The most distinctive residue of this site is a histidine, set beside a proline between the cysteines of a Cys-Pro-His-Cys motif. It belongs to our target, a glutaredoxin domain-containing protein from Heyndrickxia oleronia.

Target sequence: MKITVYSSDTCPHCVSLKKWLKNNQIDYIEKNVKKAKFAEELQNKGIKVIPYMTIEDENTKEVDSFVGFNPKILAERLL

The starting binder is an antibody Fv: VH: QVQLVQSGAEVKKPGSSVKVSCKASGYTFTDYVIHWVRQAPGQGLEWMGWIIIYDGTTQYNEKFKGRVTITADKSTSTAYMELSSLRSEDTAVYYCARDNGYIDYWGQGTTVTVSS VL: DIQMTQSPSSLSASVGDRVTITCKASQNVGSFLAWYQQKPGKAPKSLISSADSLFSGVPSRFSGSGSGTDFTLTISSLQPEDFATYFCQQVIFEPLTFGQGTKVEIK

Predicted structure:
Amino acid sequence: MKITVYSSDTCPHCVSLKKWLKNNQIDYIEKNVKKAKFAEELQNKGIKVIPYMTIEDENTKEVDSFVGFNPKILAERLL
Amino acid sequence: QVQLVQSGAEVKKPGSSVKVSCKASGYTFTDYVIHWVRQAPGQGLEWMGWIIIYDGTTQYNEKFKGRVTITADKSTSTAYMELSSLRSEDTAVYYCARDNGYIDYWGQGTTVTVSS
Amino acid sequence: DIQMTQSPSSLSASVGDRVTITCKASQNVGSFLAWYQQKPGKAPKSLISSADSLFSGVPSRFSGSGSGTDFTLTISSLQPEDFATYFCQQVIFEPLTFGQGTKVEIK
Repeated sequence: MKITVYSSDTCPHCVSLKKWLKNNQIDYIEKNVKKAKFAEELQNKGIKVIPYMTIEDENTKEVDSFVGFNPKILAERLL
Repeated sequence: QVQLVQSGAEVKKPGSSVKVSCKASGYTFTDYVIHWVRQAPGQGLEWMGWIIIYDGTTQYNEKFKGRVTITADKSTSTAYMELSSLRSEDTAVYYCARDNGYIDYWGQGTTVTVSS
Repeated sequence: DIQMTQSPSSLSASVGDRVTITCKASQNVGSFLAWYQQKPGKAPKSLISSADSLFSGVPSRFSGSGSGTDFTLTISSLQPEDFATYFCQQVIFEPLTFGQGTKVEIK
């Protein structure tokens, strides 16, 4: 399972998501949108809100995506 | 019917502190973020910081770090901003604002006047 | 700090005019920009999120566009209630900075 989070350091919902993932010992790759490359990746996907999280099944290559921070939905999916 | 109701106007002397309250109603207080933003007379808006209500995590504008403290009381659904070591340039209207991805609702503002 | 520079600082317009206000960020902020309207003596009102998304209840004559460093707020047909000061804000770099404001006045 490959988890990627698009975030910034001053976005409070991003802070909450990253803290929740860390507290539940879930590894993820951070793409900080202060870097233009990652902001462009979101623009190309049509995503205008952070945090934006993807979960890729490495076997099937299926990707789930999540916008914002909803700990109840995340717990059901990841715990 | 989201409402943010702030405490009344304050007149303060230089060197003192002020604590502004922001009582939230019409939504689940702990699910949201509160920002504090100020506006000096005839001037633009200046971000002071935010608090994540549910765990108390804060971030402050470095300009105010050391003088500003943002807190919340979950039992009364009230956020607070305290600014210490007041100077005349701290004379402003202070706003609280709710964040759900972006700021969507604002308090009515609290006028703080710092004069000797 | 990211500077947000609005143009013009003020303008005079008549009811029915098309009004365009620009906001320029000193660095790439993606689409992470908000617009606010403030009438004299009142709290700001949230107008646009994500550069181009209207908040509920905002009239359709308001629109936003742009990404990266250059952003525009447009009022397609100015109404009497639109005389206000408008602010942009970037929301990804600390501190969260506002533009200096654009005052729209009746001609």

Numbering runs sequentially along each chain rather than following an antibody convention. No affinity experiments stand behind what follows; structures and outcomes alike are computed predictions.

At the start, the heavy chain covers the target's Pro12 and His13, reaching from Asp9 to Lys19. The light chain lies mainly against the target's Val33, Lys34 and the loop from Lys48 to Ile50. Each mutant is compared with the reference, the best design up to that point.

## Light-chain position 30

Light-chain Gly30Met is predicted to be affinity-enhancing. The CDR-L1 glycine only grazes the target's Gln43, whereas methionine rests against Val33, Ala39, Leu42 and Gln43. Its flexible, nonpolar side chain probably covers hydrophobic surface that glycine leaves bare. Light-chain Ile92 also gains a backbone hydrogen bond to the target's Ser8. This mutant becomes the reference.

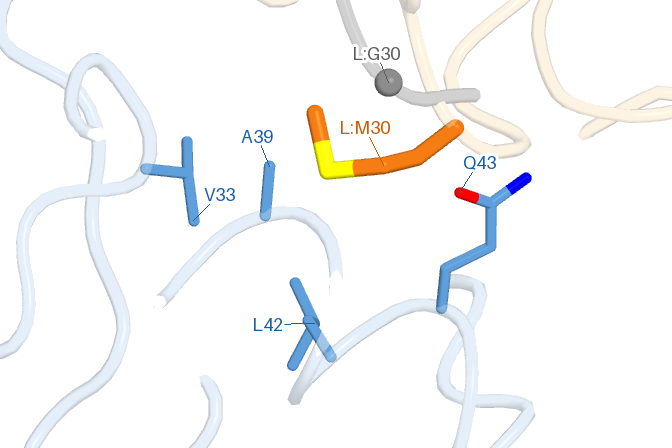
Light-chain Gly30Met beside the target's Val33, Ala39, Leu42 and Gln43, with the old side chain gray, the new one orange and target residues blue. These views use one predicted model apiece and draw its polar contacts as dashes; only those that persist from model to model count as bonds in the text.

## Light-chain position 32

With light-chain Phe32His, the binder is predicted to underperform the reference. Phenylalanine lies against the target's Leu42, Lys48, Val49 and Ile50. Histidine hydrogen-bonds to the Ile50 backbone but lets go of Leu42 and Lys48, and the heavy chain loses its hydrogen bonds to the target's His13. A smaller, polar ring seems poorly suited to this greasy patch.

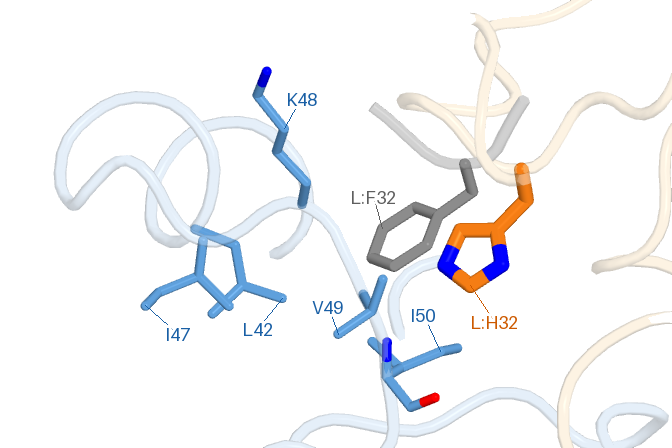
Light-chain Phe32His near the target's Leu42 and Ile47 through Ile50.

## Light-chain positions 32 and 93

Together, light-chain Phe32Leu and Phe93Met seem to hurt predicted binding. Leu32 retains only the target's Val49 and Ile50, while Met93 in CDR-L3 keeps Lys34 but loses Val33. Both replacements are hydrophobic, so the breadth of the rings may matter, though we cannot divide the blame.

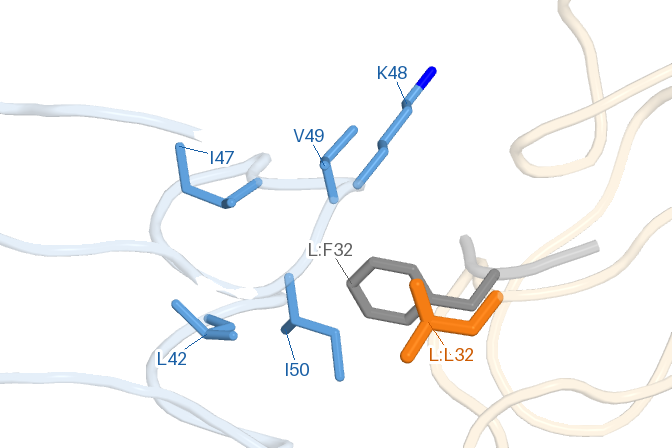
Light-chain Phe32Leu with the target's Leu42, Lys48, Val49 and Ile50.

## Heavy-chain position 55

In this binder, heavy-chain Asp55Val sharply reduces predicted binding. The CDR-H2 aspartate forms a salt bridge with the target's Lys19; valine touches the lysine but cannot balance its charge. Heavy-chain Trp50 and Gln59 also lose backbone partners at the target's Thr10 and Asp9, suggesting that the bridge helps seat the surrounding interface.

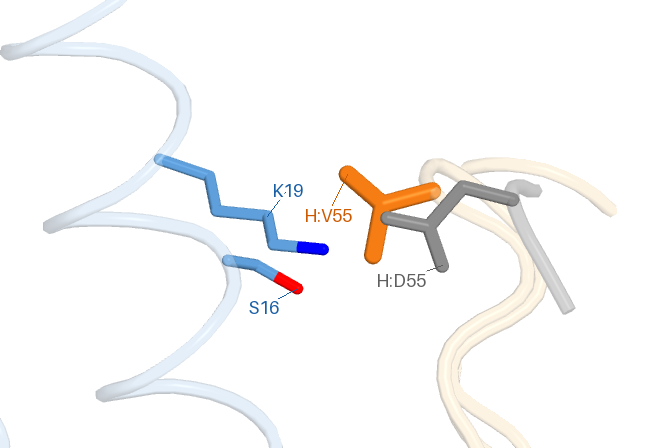
Heavy-chain Asp55Val beside the target's Ser16 and Lys19.

## Light-chain positions 28 and 96

The combination of light-chain Asn28Gly and Leu96Phe is predicted to be strongly affinity-reducing. Glycine gives up the asparagine's hydrogen bond to the target's Gln43. Phenylalanine meets the target's Thr10 as leucine does, but heavy-chain Gln59 and light-chain Ile92 lose hydrogen bonds to that loop. Crowding by the ring is plausible, although either edit could be responsible.

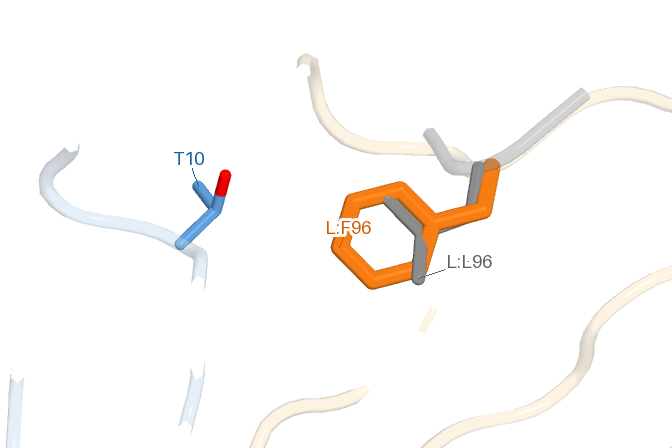
Light-chain Leu96Phe against the target's Thr10.

## Heavy-chain position 101

Carrying heavy-chain Gly101Thr, the binder is predicted to perform like the reference, which stays in place. Both residues hydrogen-bond to the target's His13 through their backbone. This CDR-H3 position apparently has room for threonine, but the short side chain finds no new partner.

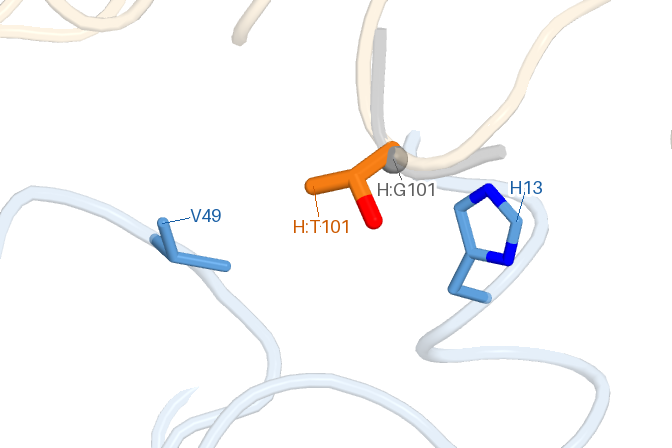
Heavy-chain Gly101Thr near the target's His13 and Val49.

## Heavy-chain position 99

The heavy-chain Asp99Tyr edit seems to help predicted binding. Aspartate hydrogen-bonds to the target's His13, whereas tyrosine settles against both Pro12 and His13. Heavy-chain Gly101 loses its bond to the histidine too. Aromatic rings pack well on proline and histidine, and burying a charge is costly, which may explain why the trade pays. Tyr99 joins Met30 in the reference.

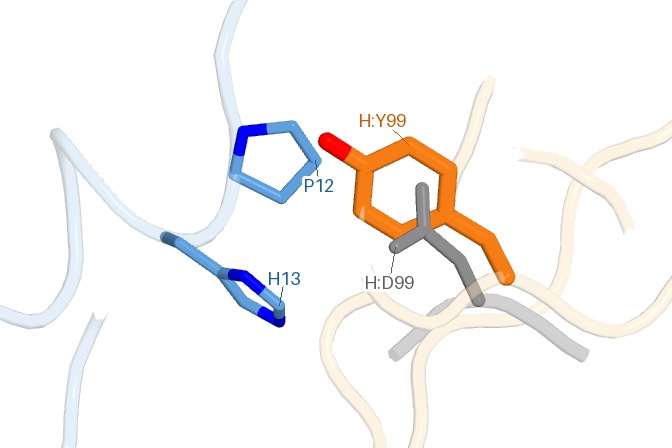
Heavy-chain Asp99Tyr with the target's Pro12 and His13.

## Heavy-chain 99 and light-chain 50

Pairing heavy-chain Tyr99Arg with light-chain Ser50Gln reduces predicted binding. Arginine merely brushes the target's Thr10 and Pro12, giving up the ring's packing. In CDR-L2, glutamine still lies against the target's Lys48 but lacks serine's hydrogen bond to its backbone. Either loss could account for the result.

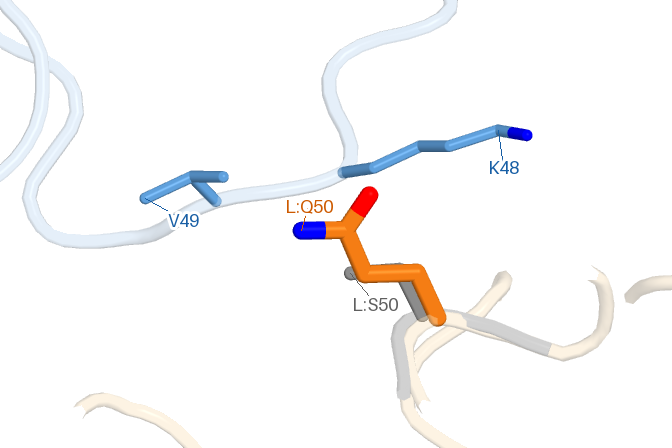
Light-chain Ser50Gln beside the target's Lys48 and Val49.

## Leucine at light-chain 92

Light-chain Ile92Leu is predicted to be strongly affinity-reducing. Isoleucine fits against the target's Ser8, Val33 and Ile50; leucine keeps the backbone hydrogen bond to Ser8 but packs only against Val33. Light-chain Ser50 also comes away from the target's Lys48. Because these residues are isomers, shape is the likely issue: isoleucine branches closer to the backbone.

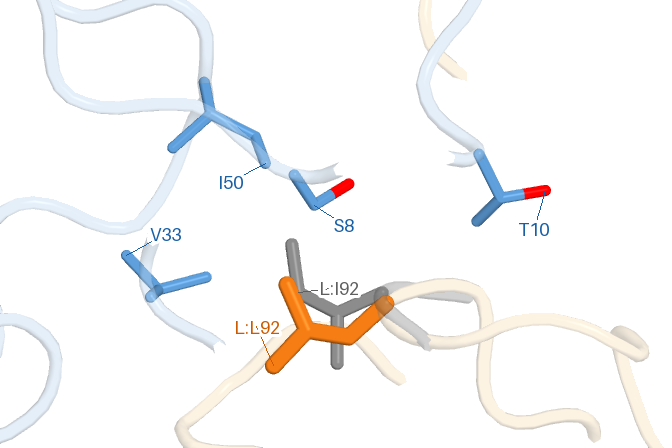
Light-chain Ile92Leu among the target's Ser8, Thr10, Val33 and Ile50.

## Glutamine at light-chain 92

With light-chain Ile92Gln, the binder is predicted to fall far below the reference. The complex cannot be modelled with confidence, so there are no new contacts to read. A polar amide would presumably be a poor partner for the target's Val33 and Ile50.

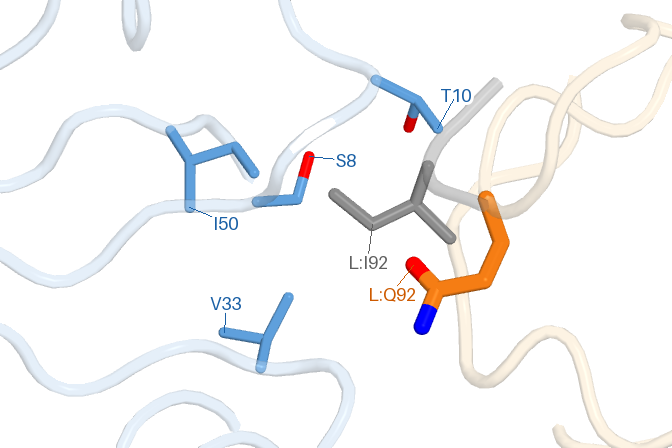
Light-chain Ile92Gln with the target's Ser8, Thr10, Val33 and Ile50.

## Heavy-chain 52 and light-chain 93

Heavy-chain Ile52Phe plus light-chain Phe93Trp seems to hurt predicted binding. Position 52 leaves the target's Pro12 and Val15 for His13, Ser16 and Phe69, while Trp93 keeps Val33 and Lys34. CDR-H2 gains other contacts, but heavy-chain Trp50 and light-chain Leu96 stop packing against the target's Thr10. The added bulk may shift the binder, though neither edit is tested alone.

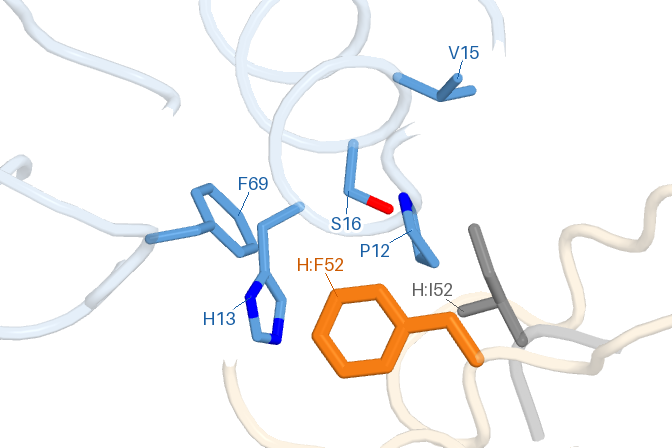
Heavy-chain Ile52Phe near the target's Pro12, His13, Val15, Ser16 and Phe69.

## Valine at light-chain 32

Here, light-chain Phe32Val reduces predicted binding. Valine scarcely reaches the target's Lys48 and Val49 and misses Leu42 and Ile50. Light-chain Ile92 loses packing as well, and gains elsewhere do not compensate. Like histidine and leucine, valine seems unable to span the patch that phenylalanine covers.

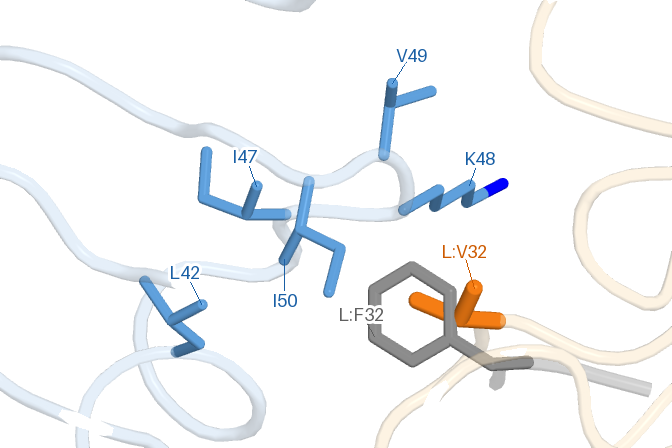
Light-chain Phe32Val facing the target's Leu42 and Ile47 through Ile50.

## Threonine at light-chain 92

The prediction for light-chain Ile92Thr is strongly affinity-reducing. Isoleucine's contacts with the target's Ser8, Val33 and Ile50 give way to a backbone hydrogen bond to Thr10, from which heavy-chain Trp50 and Gln59 lose contacts. Threonine branches like isoleucine but is smaller and polar. Taken with leucine and glutamine, it suggests that both shape and nonpolar bulk matter.

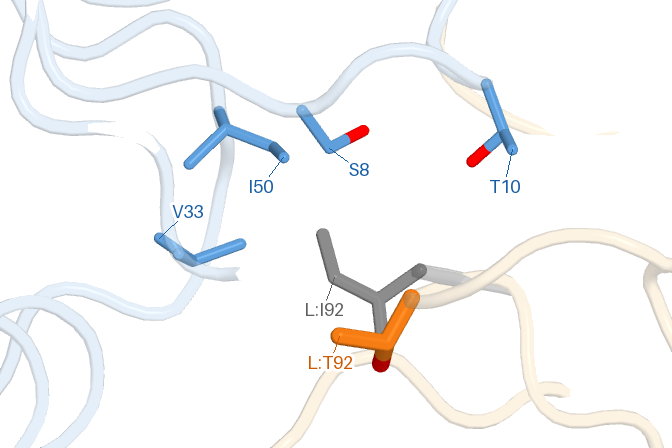
Light-chain Ile92Thr among the target's Ser8, Thr10, Val33 and Ile50.

## Light-chain position 96

Given light-chain Leu96Asp, the binder is expected to underperform the reference. Packing against the target's Thr10 is exchanged for a hydrogen bond to it. That bond probably cannot repay the cost of stripping water from a carboxylate.

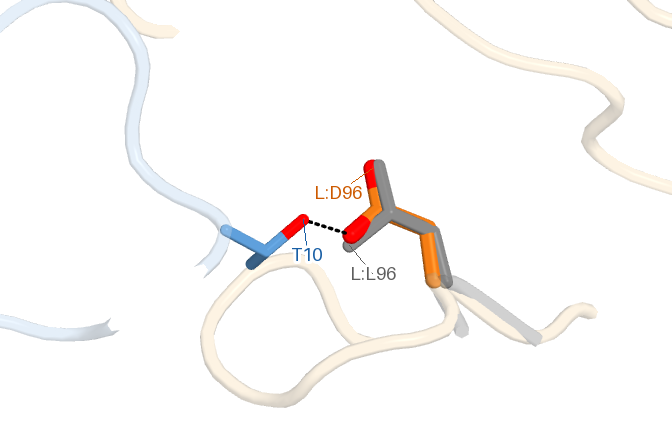
Light-chain Leu96Asp beside the target's Thr10.

## Heavy-chain position 57

The heavy-chain Thr57Ile edit seems to do little to predicted binding and is not carried forward. Threonine hydrogen-bonds to the target's Lys19, while isoleucine leans on Val15 instead. The trade may be even because heavy-chain Asp55 still partners the lysine.

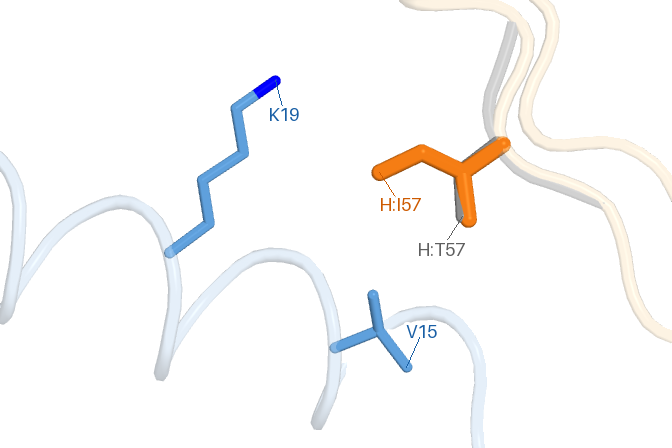
Heavy-chain Thr57Ile with the target's Val15 and Lys19.

## Heavy-chain position 50

In this binder, heavy-chain Trp50Met greatly reduces predicted binding, leaving no reliable model of the complex. Tryptophan covers the target's Thr10 and Pro12 and hydrogen-bonds to the Thr10 backbone. Methionine offers neither a broad ring nor a side-chain donor, so an anchor is probably lost.

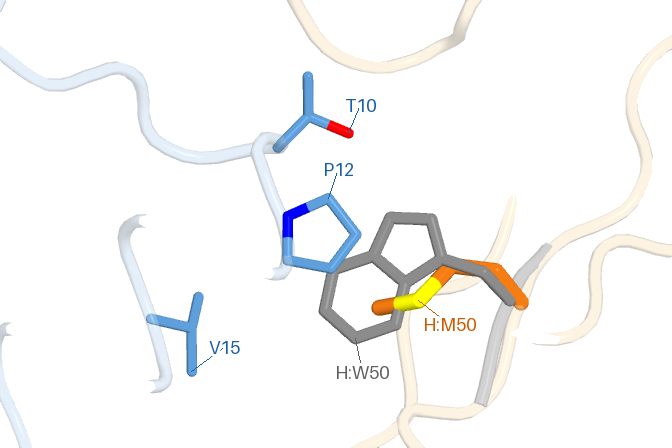
Heavy-chain Trp50Met, laid onto the earlier design's pose, with the target's Thr10, Pro12 and Val15.

## Proline and tyrosine at light-chain 32 and 93

Light-chain Phe32Pro with Phe93Tyr is predicted to be affinity-reducing. Proline holds on to the target's Lys48 alone, and light-chain Ile92 loses packing. Tyr93 adds a hydrogen bond to the target's Val33 backbone but leaves Lys34. The result fits the other replacements of Phe32, without revealing what tyrosine would do by itself.

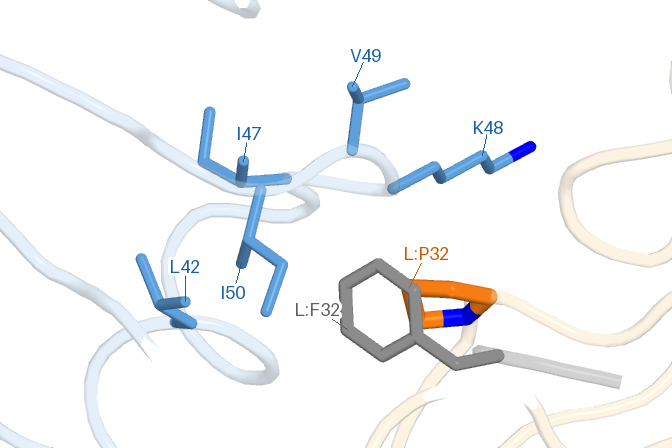
Light-chain Phe32Pro near the target's Leu42 and Ile47 through Ile50.

## Heavy-chain 101 and light-chain 94

With heavy-chain Gly101Tyr and light-chain Glu94Lys, the binder is predicted to outperform the reference. Where glycine now hardly meets the target's His13, tyrosine lies against His13, Val49 and Gly68 and hydrogen-bonds to the Phe69 backbone. Its length may reach surface that threonine cannot. Lysine packs against the target's Thr10, which glutamate only skims.

Heavy-chain Asn100 and Trp50 gain hydrogen bonds to the target's His13 and Thr10, respectively, while heavy-chain Tyr99 leaves His13 and light-chain Leu96 leaves Thr10. Both edits are carried forward, and neither can claim the credit alone.

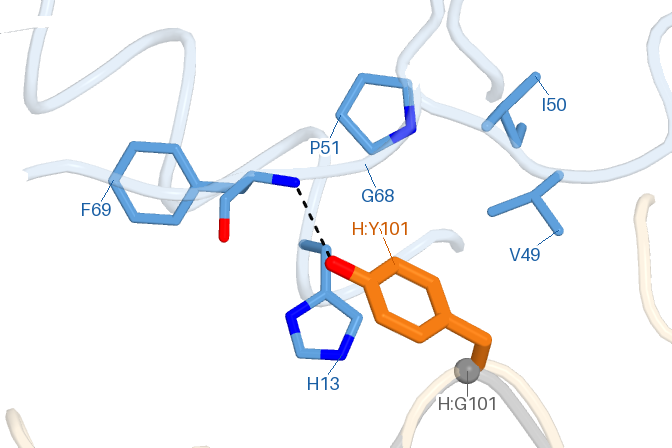
Heavy-chain Gly101Tyr among the target's His13, Val49, Ile50, Pro51, Gly68 and Phe69.

## What the target wants

The best design combines light-chain Gly30Met and Glu94Lys with heavy-chain Asp99Tyr and Gly101Tyr. Its interface is confidently modelled, and it is predicted to bind far better than the start.

Final sequence: VH: QVQLVQSGAEVKKPGSSVKVSCKASGYTFTDYVIHWVRQAPGQGLEWMGWIIIYDGTTQYNEKFKGRVTITADKSTSTAYMELSSLRSEDTAVYYCARYNYYIDYWGQGTTVTVSS VL: DIQMTQSPSSLSASVGDRVTITCKASQNVMSFLAWYQQKPGKAPKSLISSADSLFSGVPSRFSGSGSGTDFTLTISSLQPEDFATYFCQQVIFKPLTFGQGTKVEIK

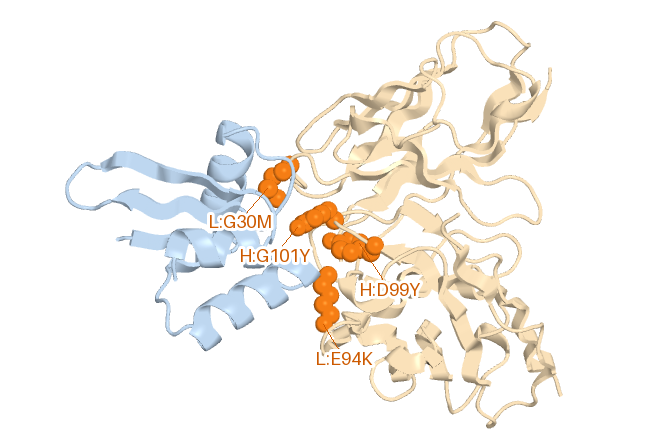
The final complex, with the target pale blue, the binder pale orange and side chains that differ from the start as orange spheres.

Around the target's Thr10, Pro12 and His13, the predictions favor aromatic cover: tryptophan at heavy-chain 50 and tyrosine at 99. Tyrosine at heavy-chain 101 is also favored, though only tested alongside light-chain Lys94. The target's Lys19 appears to want the acidic partner at heavy-chain 55, while heavy-chain 57 accepts threonine or isoleucine.

Across the target's Val33, Leu42, Val49 and Ile50, the predictions favor well-fitted nonpolar side chains: methionine at light-chain 30, phenylalanine at 32 and specifically isoleucine at 92. They argue against shrinking these residues or making them polar, replacing heavy-chain Trp50, removing the salt bridge to the target's Lys19, or putting an acid at light-chain 96.